Mutations in a nanobody directed at a MarR-type domain

The target was an HTH marR-type domain-containing protein from Eubacteriales.

Target sequence: MDNVINEKILEELATIRKLLTVLSQDKLLDFNEQISNRYLTTEQRKKMYDLFDGTKSLKEIATEVNTSSEAVRLFAVSLEKAGLIEYIYNSKAKCPKRLF

Starting nanobody, numbered sequentially along the chain: EVQLVESGGGLVQPGGSLRLSCAASGRASGLREMAWFRQAPGQEREFVAGISWGGASTLYADSVRGRFTNSRDNSKNTLYLQMNSLRAEDTAVYYCAATALRGGRLTPHPDYFFYWGQGTLVTVSS

The predicted pose of the binder on its target:
């Protein structure tokens, strides 16, 4: 019973997501391009942004892209001020998650 | 206003290798994921390999894992698919696809890719 209700909710959410994506394709591409041109100006920053998925700490991201935790933190601060990321907190660390 | 152009297809013997290229032009910096799909005659389009726009994440179909490698040349906005140990069942038209959808994880579902190339034919035959 509960499983059937959950499946219906997931189907409706998937449908809504598809509709919103179709209706906003050009605007999403434009917005993403502005983000890329302003904030994702180096290959290192592109890789960091890819890894901002809410599951990795700043230290883990720094290790994966071969840079300092401070460099990742400063980048994340700039994106947070622009409203482009949020943080997911676990018991040991905060994990940046891109919103776009 | 994104254009994807594939190249590198051709005829190759079983066990051989090919490297496919997909050049992205136009507003490509707004893309967030690129992928390769393939379609054999009479079959549905099948996911092959995906890569995040920054190159940090990859996803492979089970049928190609260990034989195919996705990569990007960041200086040329080009996606590559290195195909090794090719088999007859790899014969298909290979399509480059891309999406502007934000993502925490890569998706193998073709419905979420809005930009598609024309395809390049790969034939694996003796």
């Amino acid at each position: 019973m509960d499983n059937v209700i959950n499946e219906k909710i997931l189907e409706e959410l998937a449908t809504i997501r598809k509709l919103l994506t179709v209706l906003s394709q050009d605007k999403l591409l434009d917005f993403n391009e502005q983000i890329s041109n302003r904030y994702l100006t180096t290959e290192q920053r592109k890789k960091m942004y890819d890894l901002f998925d809410g599951t990795k700490s700043l230290k883990e991201i720094a290790t994966e892209v071969n840079t300092s935790s401070e460099a990742v933190r400063l980048f994340a601060v700039s994106l947070e001020k622009a409203g482009l990321i949020e943080y997911i907190y676990n018991s040991k660390a905060k994990c940046p998650k891109r919103l776009f | 206003e994104v254009q994807l152009v594939e190249s590198g297809g051709g005829l190759v013997q079983p066990g051989g290798s090919l490297r496919l290229s997909c050049a992205a032009s136009g507003r490509a910096s707004g893309l967030r994921e690129m992928a390769w799909f393939r379609q054999a005659p009479g079959q549905e389009r099948e996911f092959v390999a995906g890569i995040s726009w920054g190159g940090a994440s990859t996803l492979y179909a089970d049928s190609v894992r260990g034989r195919f490698t996705n990569s990007r040349d960041n200086s040329k906005n080009t996606l590559y698919l290195q195909m090794n140990s090719l088999r007859a069942e790899d014969t298909a038209v290979y399509y480059c696809a891309a999406t502007a959808l934000r993502g925490g994880r890569l998706t193998p579902h073709p419905d979420y890719f809005f930009y598609w190339g024309q395809g390049t034919l790969v034939t694996v035959s003796s």

All structures and effects on binding described here were predicted by computation rather than measured.

The first variant changed two residues in the binder's CDR3, Arg102 to Lys and Tyr112 to His. Arg102 had lain against target Leu99 and Phe100, hydrogen bonding to the Leu99 backbone, while Tyr112 had no persistent contact. The pair was predicted to be neutral, and the starting design remained the reference. Lys102 lost the hydrogen bond but rested against target Arg98, Leu99 and Phe100, which may have compensated.

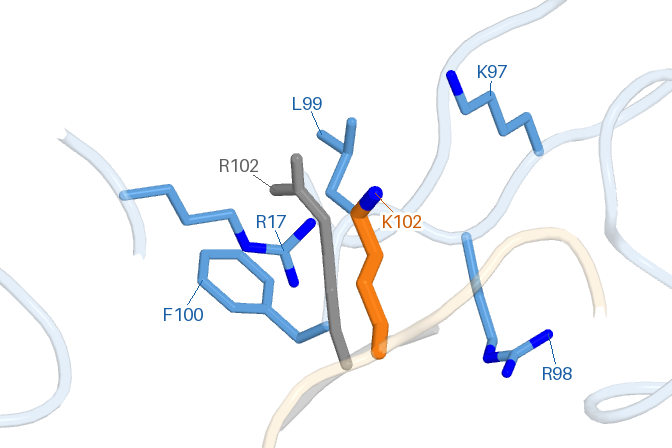
Binder Arg102 to Lys, with the old side chain in gray, the new one in orange, and target residues including Arg98, Leu99 and Phe100 in blue. The close-ups each come from a single predicted structure, whose polar contacts are dashed; the text goes by what most predictions agree on, which may be fewer bonds.

Binder Gly30 to Tyr was then combined with Ala100 to His. Both original residues had bonded through their backbones to target Asn32, and Ala100 had also touched target Leu28 and Leu29. The combination was predicted to be strongly deleterious. No reliable model of the complex emerged. Bulky rings may not fit where the backbone approaches this helix so closely, but neither mutation was tested alone.

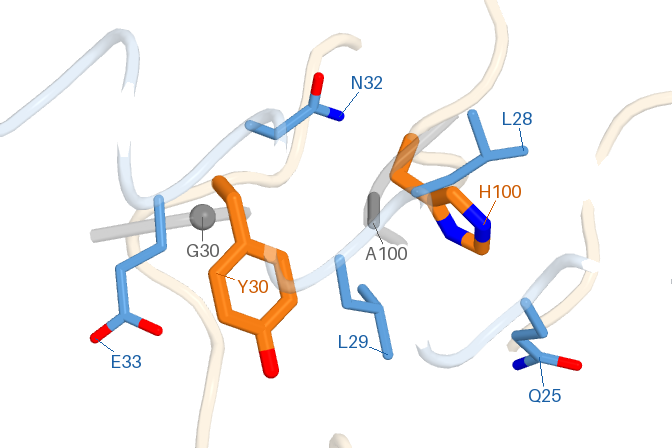
Binder Gly30 to Tyr and Ala100 to His, with target Leu28, Leu29 and Asn32.

The next variant carried Gly54 to Ser, Arg102 to Leu and Tyr112 to Leu. In the reference binder, the Gly54 backbone bonded to target Asp50, Arg102 engaged target Leu99 and Phe100, and Tyr112 had no steady partner. The effect was predicted to be deleterious. Ser54 added contacts with target Lys46, Lys47 and Asp50, but binder Gly55 and Ala56 lost their backbone bonds to Asp50, and both leucines only grazed the target. A disturbed CDR2 turn or the reduced contact at position 102 could have been responsible.

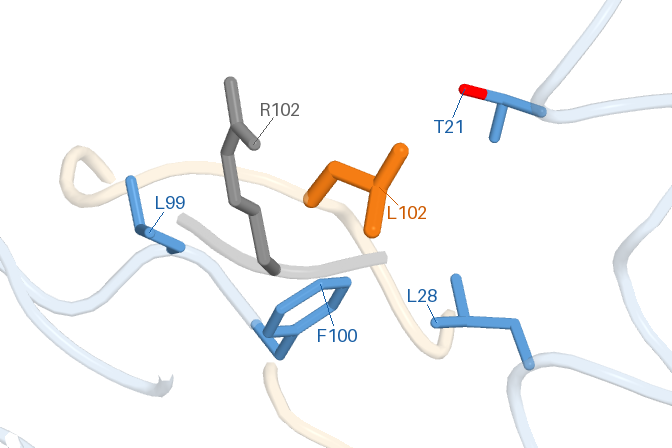
Binder Arg102 to Leu, with target Thr21, Leu28, Leu99 and Phe100.

Binder Arg102 to Tyr was paired with Gly104 to Phe, replacing the arginine beside target Leu99 and Phe100 and a glycine that brushed target Asp53 and Arg98. This variant was predicted to be neutral and was set aside. Tyr102 met target Tyr49, Arg98 and Phe100 and hydrogen bonded to Asp50, while Phe104 lay against target Lys97. The added contacts thus brought no evident net gain.

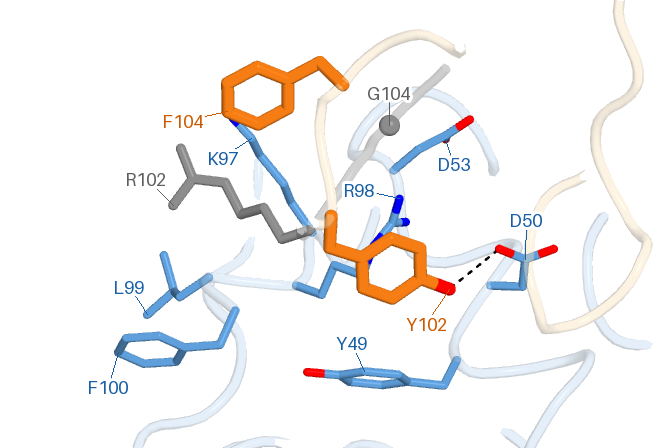
Binder Arg102 to Tyr and Gly104 to Phe, with target Tyr49, Asp50, Lys97, Arg98 and Phe100.

Binder Arg32 to Gln and Ala56 to Gly followed. Arg32 had hydrogen bonded to target Ser36 and the Asn32 backbone, and Ala56 had rested on target Asp50 and Leu51. Together the mutations were predicted to be neutral. Gln32 bonded to target Arg98, and Gly56 kept only its backbone bond to Asp50. A new salt bridge from binder Arg102 to Asp50 may have offset the lost packing.

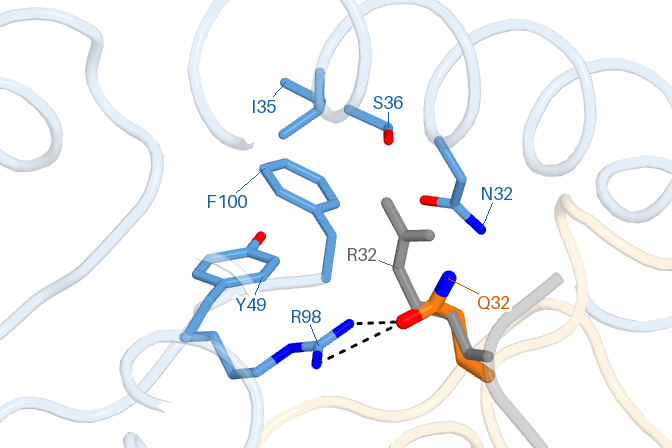
Binder Arg32 to Gln, with target Asn32, Ser36 and Arg98.

Binder Arg102 to Tyr was next made alone, again removing the arginine that bonded to the backbone of target Leu99. It was predicted to be beneficial, and the variant became the reference. Tyr102 packed against target Tyr49, Asp50 and Arg98, hydrogen bonded to Asp50, and made backbone bonds to Arg98 and Phe100. A ring tipped with a hydroxyl probably suited this partly aromatic, partly charged surface. The comparison also suggested that Phe104 had earlier cancelled the benefit.

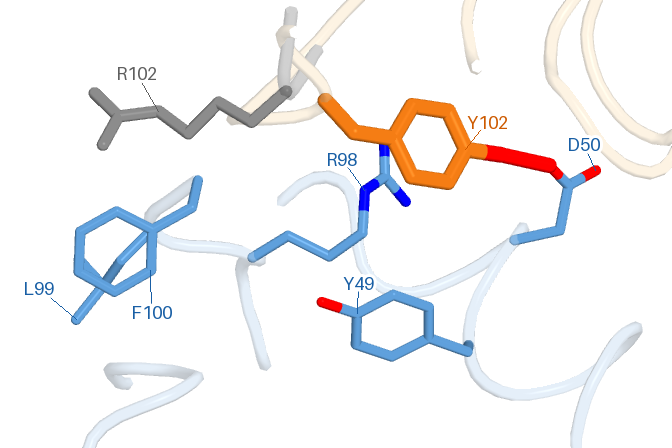
Binder Arg102 to Tyr, with target Tyr49, Asp50, Arg98 and Phe100.

On this background, binder Phe114 to Leu replaced a ring that lay on target Val22 and Gln25. The mutation was predicted to be deleterious. Leu114 retained only Gln25, while binder Leu101 lost contact with target Leu28 and binder Tyr102 with target Tyr49. The smaller side chain may have altered how CDR3 sat in this particular complex.

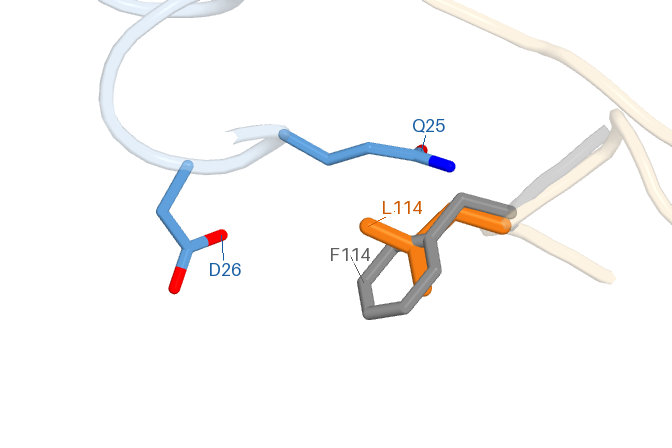
Binder Phe114 to Leu, with the old binder overlaid on the new pose and target Gln25 and Asp26 drawn.

Binder Arg32 to Gln was then made singly, removing the arginine's bonds to target Asn32 and Ser36. Its effect was predicted to be strongly deleterious. Gln32 hydrogen bonded to target Asn32 and Arg98, and binder Trp53 lost its packing on target Leu40. Similar changes had accompanied the earlier neutral variant with Gln32, so the contacts did not explain the size of the penalty.

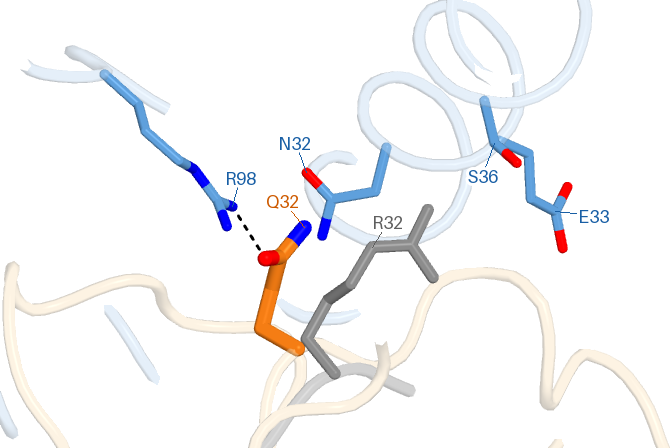
Binder Arg32 to Gln, with target Asn32, Glu33, Ser36 and Arg98.

Another variant combined binder Arg32 to Gln, Trp53 to Leu and Ser57 to Lys. Arg32 had engaged target Asn32 and Ser36, Trp53 had covered target Leu40 and Lys46, and Ser57 had lightly touched target Asp50, Asp53 and Lys56. The set was predicted to be beneficial, and all three mutations entered the reference. Gln32 bonded to target Arg98, Leu53 kept the Lys46 contact and a backbone bond to Asp50, and Lys57 formed a salt bridge with target Asp53. Binder Tyr102 exchanged its Tyr49 contact and Asp50 hydrogen bond for packing on target Phe100. The effect of Gln32 apparently depended on the residues accompanying it.

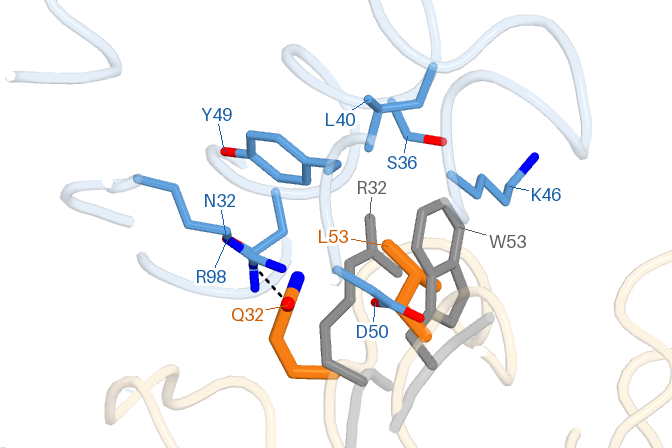
Binder Trp53 to Leu and Arg32 to Gln, with target Asn32, Leu40, Lys46, Asp50 and Arg98.

Binder Leu53 to Ile was tried with Tyr115 to Leu. Leu53 had contacted target Lys46 and Asp50, and Tyr115 target Gln25 and Leu29. The pair was predicted to be deleterious. Ile53 scarcely reached Asp50, Leu115 had no lasting contact, and binder Val2 parted from Leu29. Lost packing at either site could have accounted for the result.

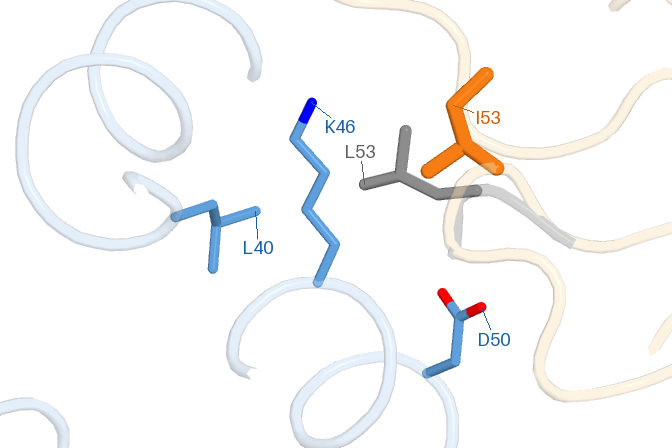
Binder Leu53 to Ile, with target Leu40, Lys46 and Asp50.

Binder Leu53 to Trp put the original ring in place of the leucine lying against target Lys46. This reversion was predicted to be strongly deleterious. Trp53 did not recover its former packing and made only glancing contact with target Asp50. Leucine therefore mattered in the triple mutant, perhaps because the larger indole no longer seated well with Gln32, Lys57 and Tyr102 present in the binder.

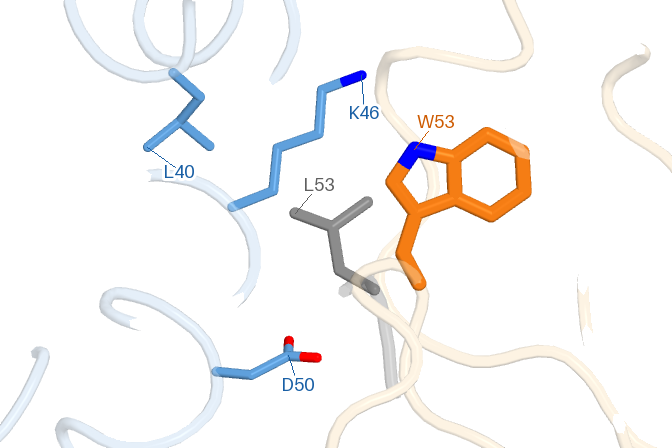
Binder Leu53 to Trp, with target Leu40, Lys46 and Asp50.

Binder Lys57 to Arg and Ala100 to Ser altered the salt bridge partner of target Asp53 and the small residue beside target Leu28, Leu29 and Asn32. The outcome was predicted to be neutral. Ser100 reproduced the alanine's contacts. Arg57 kept the salt bridge and bonded to the backbone of target Asp50, but its approach to the positively charged target Lys56 may have cancelled any gain.

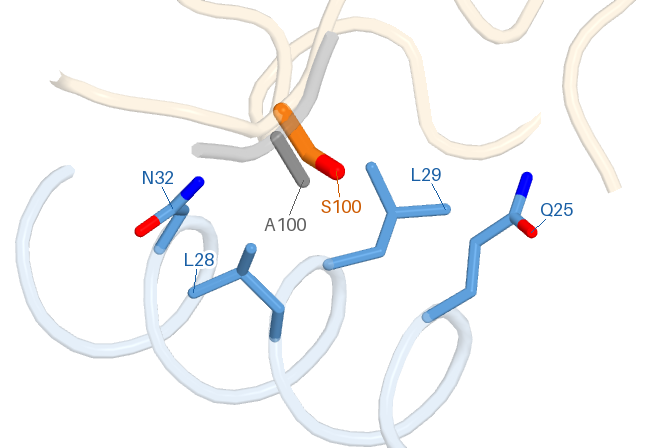
Binder Ala100 to Ser, with target Leu28, Leu29 and Asn32.

The next binder mutations were Leu53 to Gln, Ala56 to Ser and Arg105 to Gly. Leu53 had packed against target Lys46 and Ala56 against target Lys47, Asp50 and Leu51, whereas Arg105 had no stable contact. The variant was predicted to be deleterious. Ser56 gained a bond to the Lys47 backbone, but Gln53 only skimmed the surface. Loss of the leucine's nonpolar contact was a plausible cause, although it was not isolated.

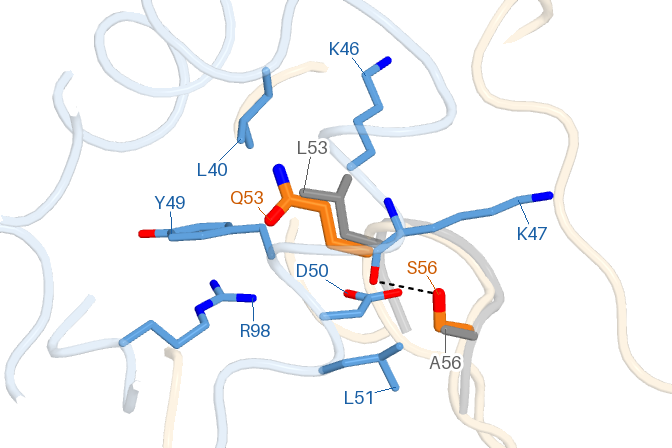
Binder Ala56 to Ser and Leu53 to Gln, with target Lys46, Lys47, Asp50 and Leu51.

Binder Lys57 to Phe was combined with Ala100 to Pro. Lys57 had paired with target Asp53, and Ala100 had contacted target Leu28, Leu29 and Asn32. These mutations were predicted to be beneficial and were carried into a new reference. Phe57 lay against target Asp50 and Leu51, while Pro100 kept the Leu28 contact and the backbone bond to Asn32. The salt bridge to Asp53 disappeared, as did one between binder Asp111 and target Lys18. Aromatic packing, a stiffer CDR3 or both may have outweighed these losses.

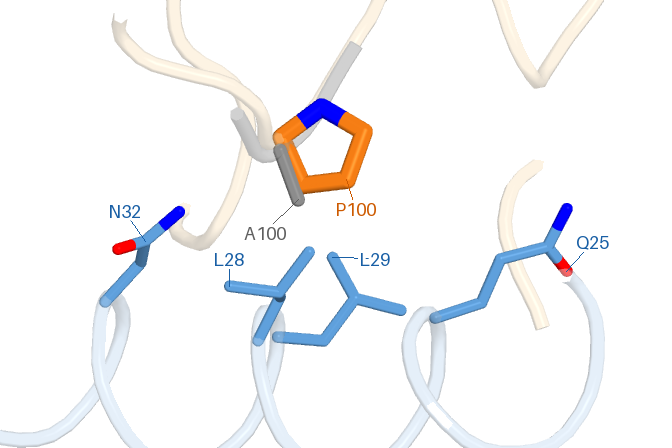
Binder Ala100 to Pro, with target Gln25, Leu28, Leu29 and Asn32.

Binder Leu53 to Ile was then examined alone, at a point where the leucine still touched target Lys46 and bonded through its backbone to target Asp50. The change was predicted to be deleterious. Ile53 kept only a marginal contact with Asp50, and binder Asn74 also lost its packing on Lys46. Since the two side chains are isomers, shape was the likely cause, with isoleucine branching closer to the backbone.

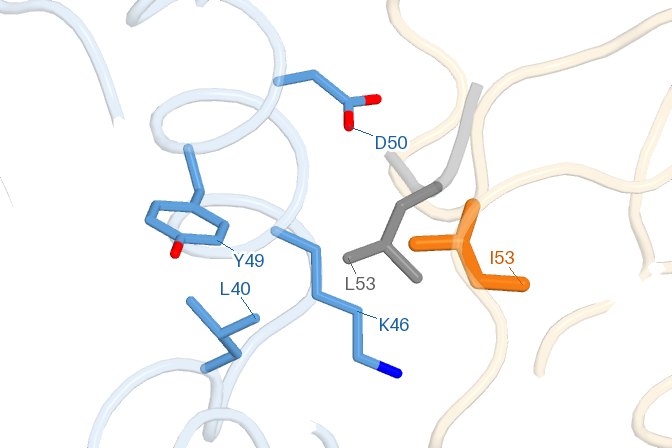
Binder Leu53 to Ile, with target Leu40, Lys46, Tyr49 and Asp50.

Binder His109 to Ser was made together with Phe114 to Leu. His109 had no regular partner, and Phe114 now rested on target Thr21 and Gln25. This combination was predicted to be neutral. Ser109 likewise made no steady contact, and Leu114 preserved both of the ring's contacts, which probably explained the tolerance.

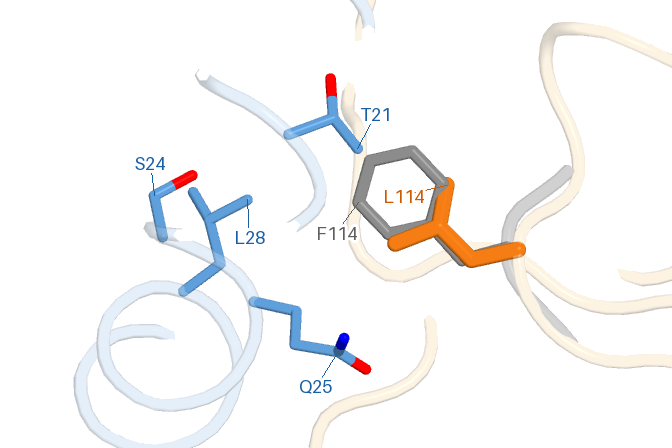
Binder Phe114 to Leu, with target Thr21, Ser24, Gln25 and Leu28.

Binder Phe114 to Leu was also made by itself, replacing the same ring on target Thr21 and Gln25. It too was predicted to be neutral, leaving the reference unchanged. Leu114 again held both contacts, although binder Leu53 lost its backbone bond to target Asp50. Leucine seemed adequate when it maintained the phenylalanine's packing, which it had not done in the earlier background.

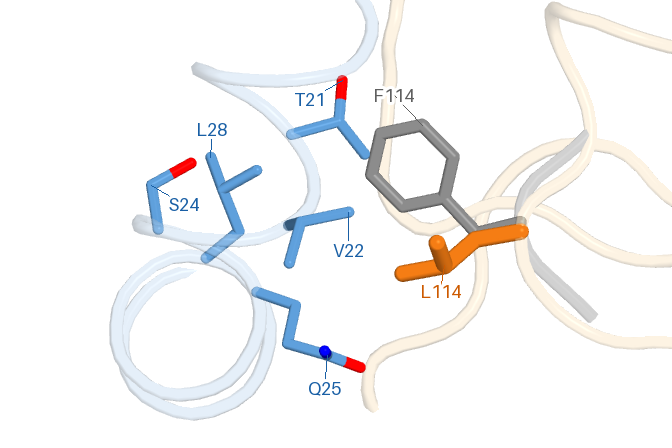
Binder Phe114 to Leu, with target Thr21, Val22 and Gln25.

The best design overall carried Arg32 to Gln, Trp53 to Leu, Ser57 to Phe, Ala100 to Pro and Arg102 to Tyr. Together these were predicted to be strongly beneficial relative to the start, and the interface was modelled with confidence.

Final sequence: EVQLVESGGGLVQPGGSLRLSCAASGRASGLQEMAWFRQAPGQEREFVAGISLGGAFTLYADSVRGRFTNSRDNSKNTLYLQMNSLRAEDTAVYYCAATPLYGGRLTPHPDYFFYWGQGTLVTVSS

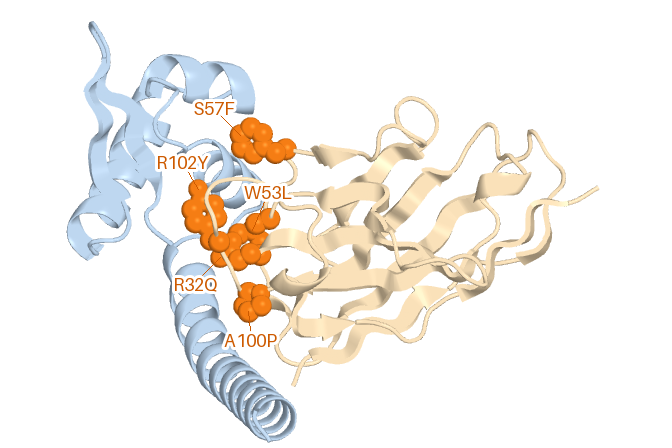
The final complex, with the target in pale blue, the binder in pale orange and the side chains that differ from the start as orange spheres.

Against this target, the predictions favored a binder whose CDR2 surrounded target Asp50 with hydrogen bonds from Ser52 and the backbone of residues 53 to 56, and whose backbone at positions 30 and 100 held target Asn32. The clearest side chain preferences were for tyrosine at binder position 102, against target Arg98 to Phe100, and, in the later designs, leucine at 53, against target Lys46. Phenylalanine at 57, over target Leu51, and proline at 100, beside target Leu28, were favored as a pair. Glutamine at 32 was favored only together with the mutations at 53 and 57, and phenylalanine was more dependable than leucine at 114. The predictions argued against placing bulky rings at both 30 and 100, replacing Leu53 with isoleucine or tryptophan, and assuming that a mutation tolerated in one background would be tolerated in another.